# Single-residue edits to a nanobody modelled against a Flavobacterium DUF1810 protein

The starting design was a 113-residue nanobody (VHH), modelled against a DUF1810 domain-containing protein from Flavobacterium. Every structure and binding outcome described here was computed, and none was measured. Residues are numbered sequentially along each chain, without an antibody numbering scheme.

Target sequence: MHSNIALEKYLQAQENTYLQALSEIKAGKKQSHWIWFIFPTIASRFAPTEYNIKYALQSKQEAIDYLNHPILGQRLIEVTTELFKSPTTNIQDIFPKPDIKKIKACMTLFYKIAPEIDMFQKVIIKYFLAEFDQTTMQLVDNL

Starting binder sequence: DVQLVESGGGLVQPGGSLRLSCAASESIPSINHMAWYRQGPGEQRELVAVINDDGRTGYADSVKGRFTISRDNAKNMVYLLMSNLRPEDTAVYYCNRLDSGPWGQGTQVTVSS

Structure prediction before any mutation:
Amino acid sequence: MHSNIALEKYLQAQENTYLQALSEIKAGKKQSHWIWFIFPTIASRFAPTEYNIKYALQSKQEAIDYLNHPILGQRLIEVTTELFKSPTTNIQDIFPKPDIKKIKACMTLFYKIAPEIDMFQKVIIKYFLAEFDQTTMQLVDNL
Amino acid sequence: DVQLVESGGGLVQPGGSLRLSCAASESIPSINHMAWYRQGPGEQRELVAVINDDGRTGYADSVKGRFTISRDNAKNMVYLLMSNLRPEDTAVYYCNRLDSGPWGQGTQVTVSS
């Protein structure tokens, strides 16, 4: 129950924002609004607000499709790599507190579906001292 | 490249203790995060413990409360104190920088029944 149509919303949202998001991460400080579609999370992980619902990945398979997408997957890896490279070890220097929870959830999700891609775990180790988001772990198996 | 040499492994009975050491080849490296990993027979390498440059630590669930990571920056050393060892802790143990670098040979820990 997954299709390229389900992923089009991310491409559309990122069309005007991806380079801005990447630049802000390289500069070490998020300054505009892009967390939901640059670092997507699994459905039901967060409160059912408009953007949390719109940009949630609905299943494990949809997250796999996102990561395998030739544009979206590469962007996720690139932006994650730049986040890892930041000179700070304190993620609160980069993101406001609500966004920090979304980073943890996003990295946990993609590590769980693709543990061979070490950059997701590296972010968890660097900023969260190897503590994964257990709620995301449980949701991925049930959705 | 920084060379990392692991030592201190050996054969130990269940419930025993070992202290692993990791010596860095550079005299004064700027290392934000150091980690211990392990790889058991037929298994993938897994994170065991991490220590950042300000001394905060994190552990895999399987070793929490039994293992302690520490560092001595003046000596360019990282340590893993392993207590209450179990047969499932049998593995080759590696230290590495979080930000990359080649793996060393590791040090074998064998917990025999």

The nanobody sat across a helical surface and its adjoining loops. In CDR3, L98 lay against target F84, K122, I125 and K126, with D99 also touching F84. Framework residue L47 met target I125, while V50 in CDR2 covered both I125 and the loop residue L129. In CDR1, H33 rested against target T89 and K126 and formed a hydrogen bond to the K126 backbone.

Each variant carried one edit to the binder and was compared with the reference, the best design up to that point.

## 1. P29→A

The edit P29→A in CDR1 gave a higher predicted affinity. Neither proline nor alanine made lasting contact with the target, so the interface offered no direct explanation. Removing the proline ring frees the backbone, which may have let the loop settle more comfortably. A29 was carried into the reference.

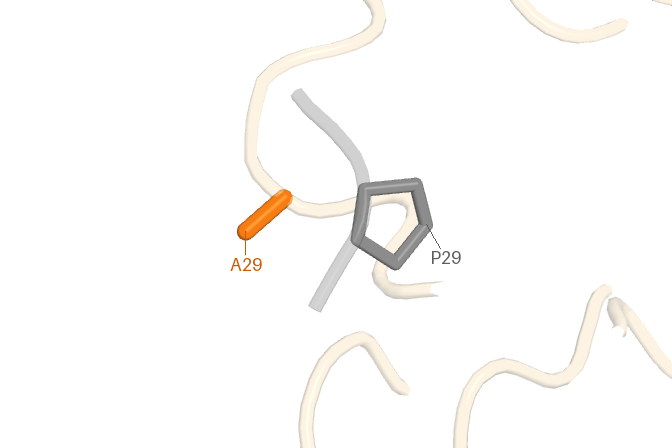
P29→A, with the old binder laid onto the new pose, the old side chain gray and the new one orange; target residues, blue in these close-ups, are too distant to be drawn here. Here and below, any dashes link polar atoms that lie close in one sampled model; the discussion ignores those that don't recur across predictions.

## 2. G58→V

In CDR2, G58→V caused a large predicted loss. The glycine had only grazed target L129, and with valine the complex could not be modelled reliably. A branched side chain may have been too bulky for this spot, or the backbone may have depended on glycine's flexibility. G58 was retained.

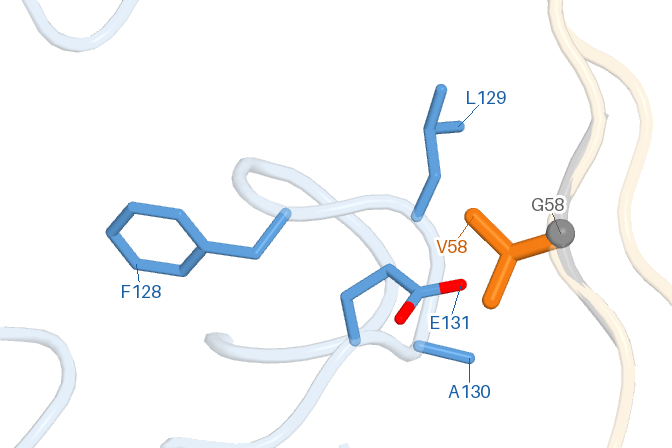
G58→V, with the variant laid onto the earlier design's pose, beside target F128, L129, A130 and E131.

## 3. G58→Y

G58→Y was strongly disfavored by the calculation. Glycine's marginal contact with target L129 gave way to a complex with no dependable placement of the binder. An aromatic ring can in principle cover a leucine, but the result suggested the same intolerance of bulk seen with valine. The reference was unchanged.

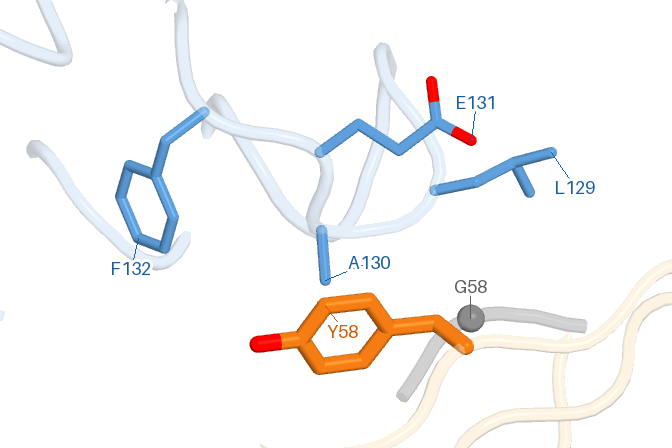
G58→Y, shown with target L129, A130, E131 and F132.

## 4. N32→L

Predicted affinity was much lower after N32→L in CDR1. The asparagine had rested against target T89, whereas the leucine variant had no well-defined binding position. Leucine is of broadly similar size but lacks the polar amide, and this version of the binder apparently could not accommodate the exchange. N32 stayed.

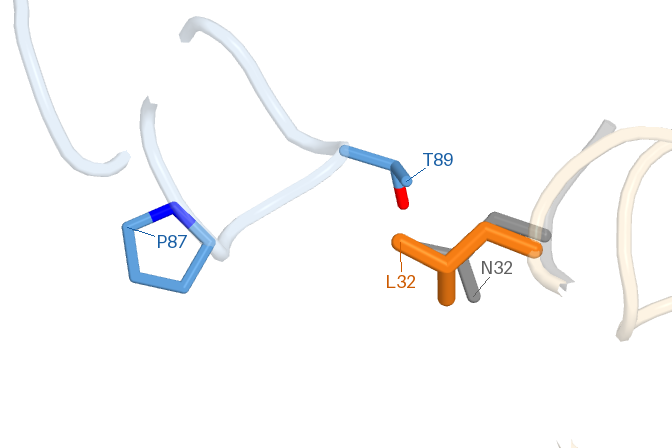
N32→L, shown with target P87 and T89.

## 5. I31→F

The CDR1 edit I31→F produced a far poorer predicted binder. The isoleucine had no persistent contact with the target, yet its replacement left the arrangement of the complex uncertain. No lost contact accounted for this, although the larger ring may have disturbed the loop's own packing. The edit was discarded.

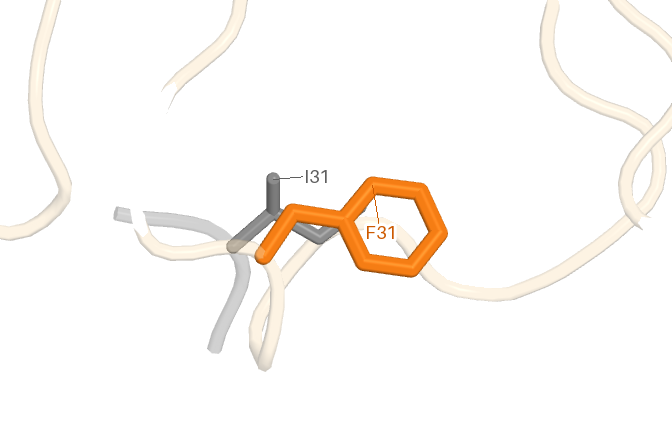
I31→F, with no target residue near enough to be drawn.

## 6. L98→F

L98→F in CDR3 brought a large predicted loss. In the reference, the leucine nestled among target F84, I125 and K126, while the phenylalanine variant could not be placed with confidence. Both side chains are hydrophobic, so the likely problem was shape, a broad, rigid ring fitting poorly where a branched aliphatic group had sat. L98 was kept.

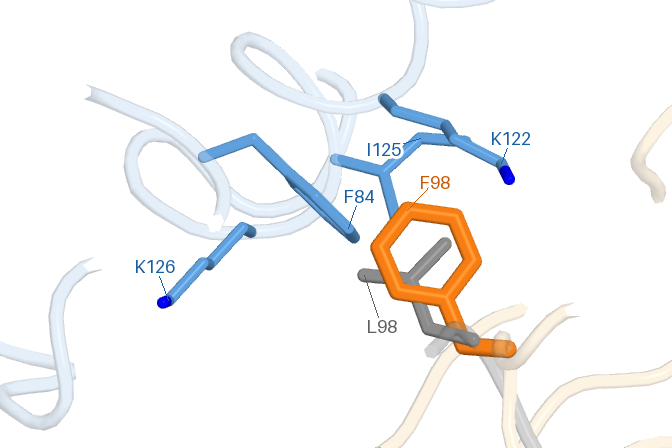
L98→F, with the variant laid onto the earlier design's pose, among target F84, K122, I125 and K126.

## 7. N52→D

The calculation favored N52→D in CDR2. Both residues merely brushed target L129, so the contacts did not explain the gain. Aspartate preserves the shape of asparagine while adding a negative charge, which might have suited a target surface bearing lysines or helped organize the binder's loop. D52 joined A29 in the reference.

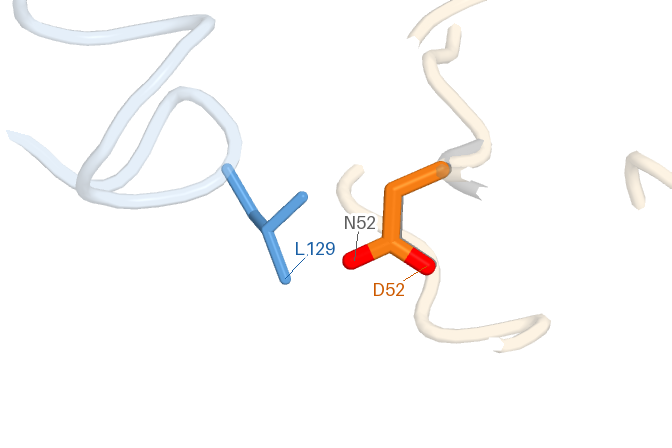
N52→D, shown with target L129.

## 8. N32→L

On the reference containing D52, N32→L gave a much lower predicted affinity. This time the leucine lay against target T89, just as the asparagine had. Preserving that contact was evidently insufficient, and the extra nonpolar surface found no new partner. The reference kept its asparagine.

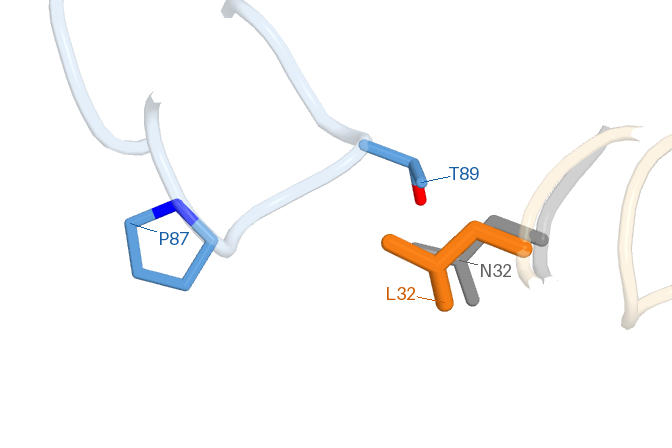
N32→L, shown beside target P87 and T89.

## 9. L98→A

With L98→A, the design became a far poorer predicted binder. The leucine had linked target F84, I125 and K126, and shortening it to a methyl group left no reliable model of the complex. Alanine probably could not fill the space between these residues. Together with the phenylalanine result, this pointed to a need for both the right volume and the right shape, and L98 remained.

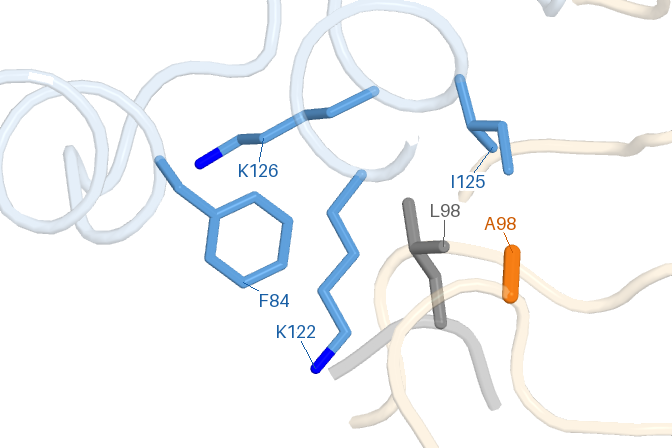
L98→A, shown with target F84, K122, I125 and K126.

## 10. D54→Q

D54→Q in CDR2 yielded a predicted gain. Neither side chain engaged the target consistently at this stage, leaving the cause unclear. One possibility is that a neutral amide eased repulsion within the binder, where D52, D53 and D54 had formed a run of negative charges. Q54 was carried forward alongside A29 and D52.

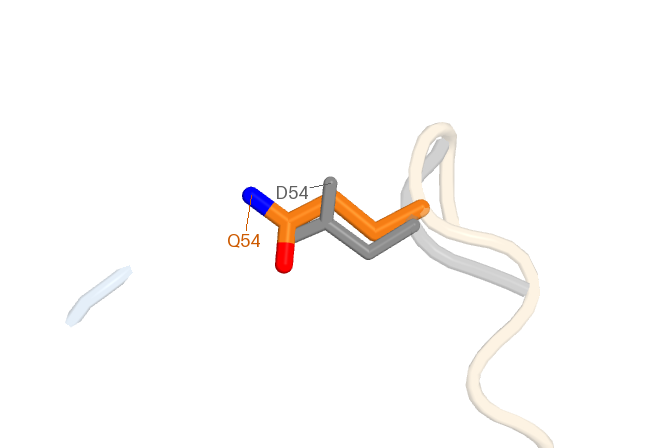
D54→Q, with no target residue close enough to appear.

## 11. N32→L

Applied to the reference containing Q54, N32→L was heavily disfavored by the calculation. Leucine again took over the asparagine's contact with target T89 without reaching anything further, and that unchanged contact did not explain the loss. Neither of the accepted CDR2 edits had made leucine acceptable here, so N32 was retained.

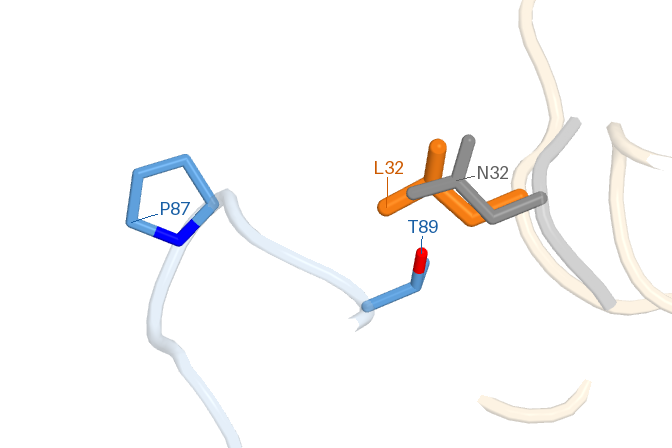
N32→L, drawn with target P87 and T89.

## 12. D99→E

The CDR3 edit D99→E left predicted affinity essentially unchanged. Glutamate touched target F84 as aspartate had, keeping the negative charge on a side chain longer by one methylene group. The position therefore seemed to tolerate a little extra length without profiting from it. D99 stayed in the reference.

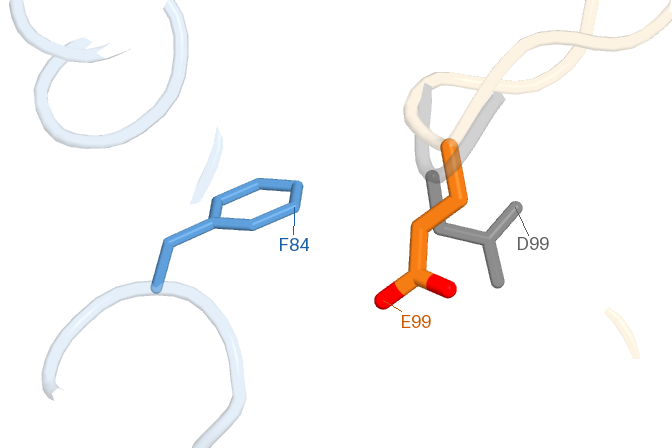
D99→E, shown with target F84.

## 13. L98→Y

Predicted affinity was far lower with L98→Y. The leucine in this reference contacted target F84, K122, I125 and K126, but the tyrosine variant found no convincing binding position. Tyrosine presumably shared phenylalanine's poor fit, while also bringing a hydroxyl group to a surface formed by hydrophobic side chains and the aliphatic stems of lysines. The edit was not adopted.

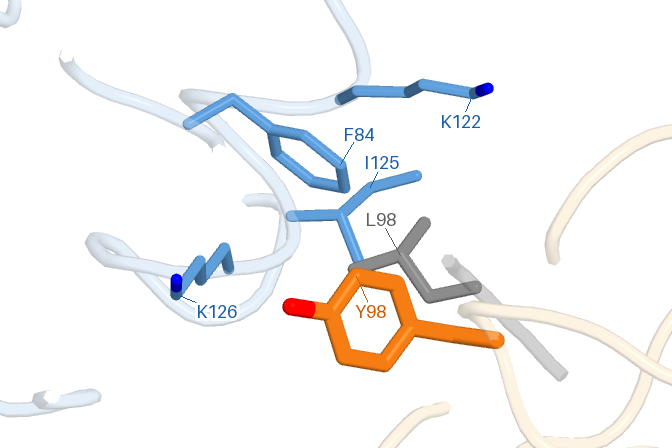
L98→Y, shown among target F84, K122, I125 and K126.

## 14. H33→V

H33→V in CDR1 made the design a better predicted binder. Histidine had touched target T89 and K126 and hydrogen-bonded to the K126 backbone. Valine kept the contact with K126 but gave up both that hydrogen bond and the contact with T89.

New hydrogen bonds appeared in CDR2, from binder D53 to target T89 and from binder Q54 to target T89 and N90. The smaller residue at position 33 may have allowed CDR2 to close on this polar target loop, more than repaying the lost interactions. Q54, distant from any steady partner when introduced, was now part of the interface. V33 entered the reference.

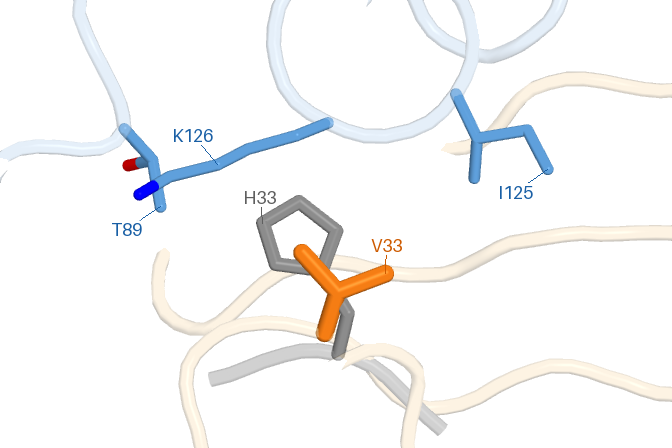
H33→V, shown with target T89, I125 and K126.

## 15. G58→R

A large predicted loss followed G58→R. Glycine still made only glancing contact with target L129, and the arginine variant could not be positioned reliably. Branched, aromatic and long charged side chains had now all fared badly here, which suggested a limit on space or backbone geometry more than a preference for any particular chemistry. G58 was kept.

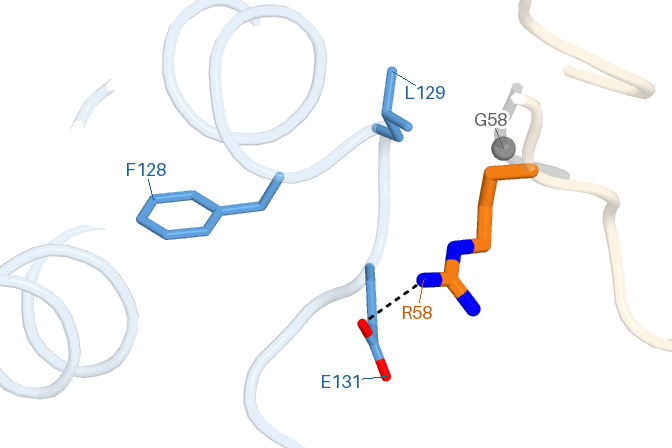
G58→R, shown with target F128, L129 and E131.

## 16. R56→V

The calculation strongly disfavored R56→V in CDR2. The arginine had formed hydrogen bonds to target N90 and the backbone of T89 while lying against L129. In the variant, the binder adopted a different pose, with valine against target F84, K122 and I125.

These new contacts belonged to a rearranged complex and did not represent an addition to the existing interface. Valine has neither arginine's reach nor its hydrogen-bond donors, so the edit probably removed an anchor that held CDR2 to the target loops. R56 remained in the reference.

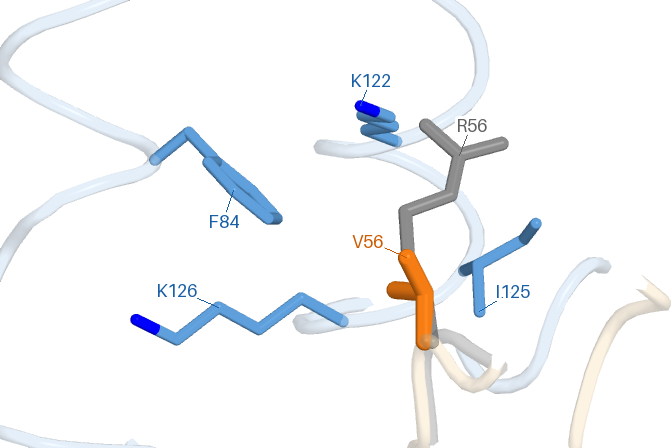
R56→V, with the old binder laid onto the new pose, beside target F84, K122, I125 and K126.

## 17. D99→F

D99→F lowered predicted affinity sharply. Aspartate had rested against target F84, and although phenylalanine might have offered ring-to-ring packing, no trustworthy arrangement of the complex emerged. Given that glutamate was tolerated, either the loss of negative charge or the bulk of the ring could have been responsible. The edit was rejected.

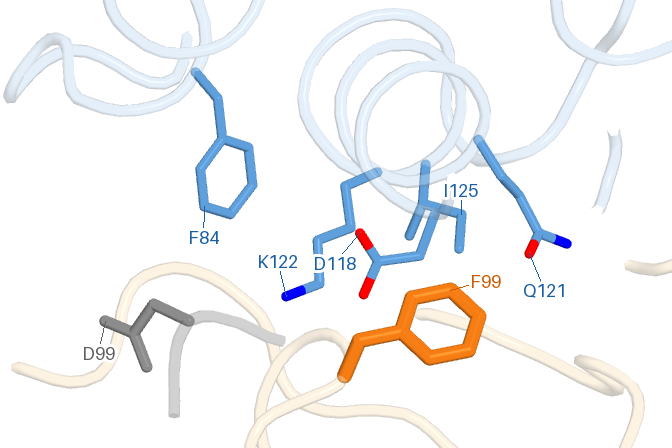
D99→F, with the variant laid onto the earlier design's pose, near target F84, D118, Q121, K122 and I125.

## 18. N32→L

On the reference containing V33, N32→L gave a predicted gain. Leucine maintained the contact with target T89 and extended to P87, whose nonpolar ring suits an aliphatic partner. Binder D52 also came to rest against T89.

The same edit had been strongly disfavored three times, and H33→V was the only change to the reference since the most recent of those variants. Its benefit therefore depended on the neighboring valine, perhaps because replacing histidine let CDR1 sit where leucine could reach P87. L32 was carried forward.

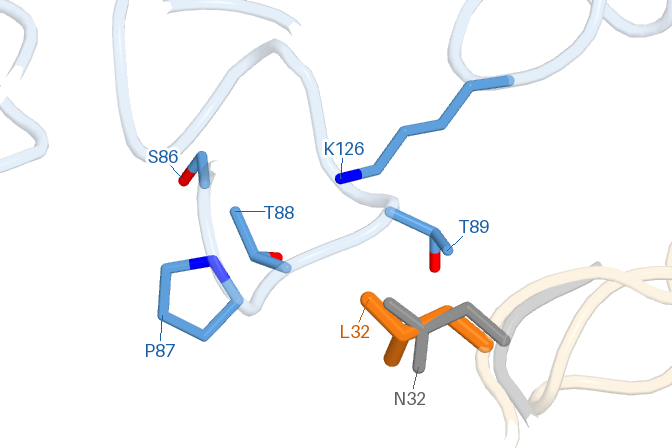
N32→L, shown with target S86, P87, T88, T89 and K126.

## The resulting design and the target's preferences

The best design overall combined P29→A, N32→L, H33→V, N52→D and D54→Q. It was a far better predicted binder than the starting nanobody, and its interface was modelled with confidence.

Final binder sequence: DVQLVESGGGLVQPGGSLRLSCAASESIASILVMAWYRQGPGEQRELVAVIDDQGRTGYADSVKGRFTISRDNAKNMVYLLMSNLRPEDTAVYYCNRLDSGPWGQGTQVTVSS

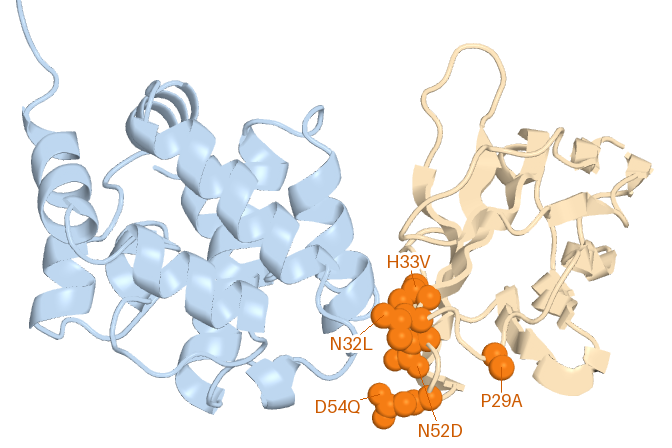
The whole final complex, with the target pale blue, the binder pale orange and the side chains that differ from the start as orange spheres.

On the target's helical surface, the predictions favored aliphatic packing. Binder L98 fitted against target F84, I125 and K126 and was preferred to both alanine and the aromatic residues tried. Binder V33 met K126, while L47 and V50, neither of which was varied, covered I125, with V50 also reaching L129. Beside target F84, binder position 99 accepted either acidic residue.

At the target loop containing P87, T89 and N90, the predictions favored hydrogen-bonding side chains flanked by a hydrophobic contact. Binder D53, Q54 and R56 supplied the hydrogen bonds, D52 lay against T89, and the long side chain of R56 also bridged to L129. Leucine at binder position 32 covered P87 and T89, but was favored only once valine had replaced histidine at position 33. Away from the target, alanine was preferred to proline at position 29.

The predictions argued against enlarging binder G58, shrinking L98, replacing R56 with a short hydrophobic residue, or introducing the aromatic rings tested at positions 31, 98 and 99. They favored a closely fitted aliphatic core on the helices and a polar grip on the neighboring loop, with positions 32 and 33 chosen together.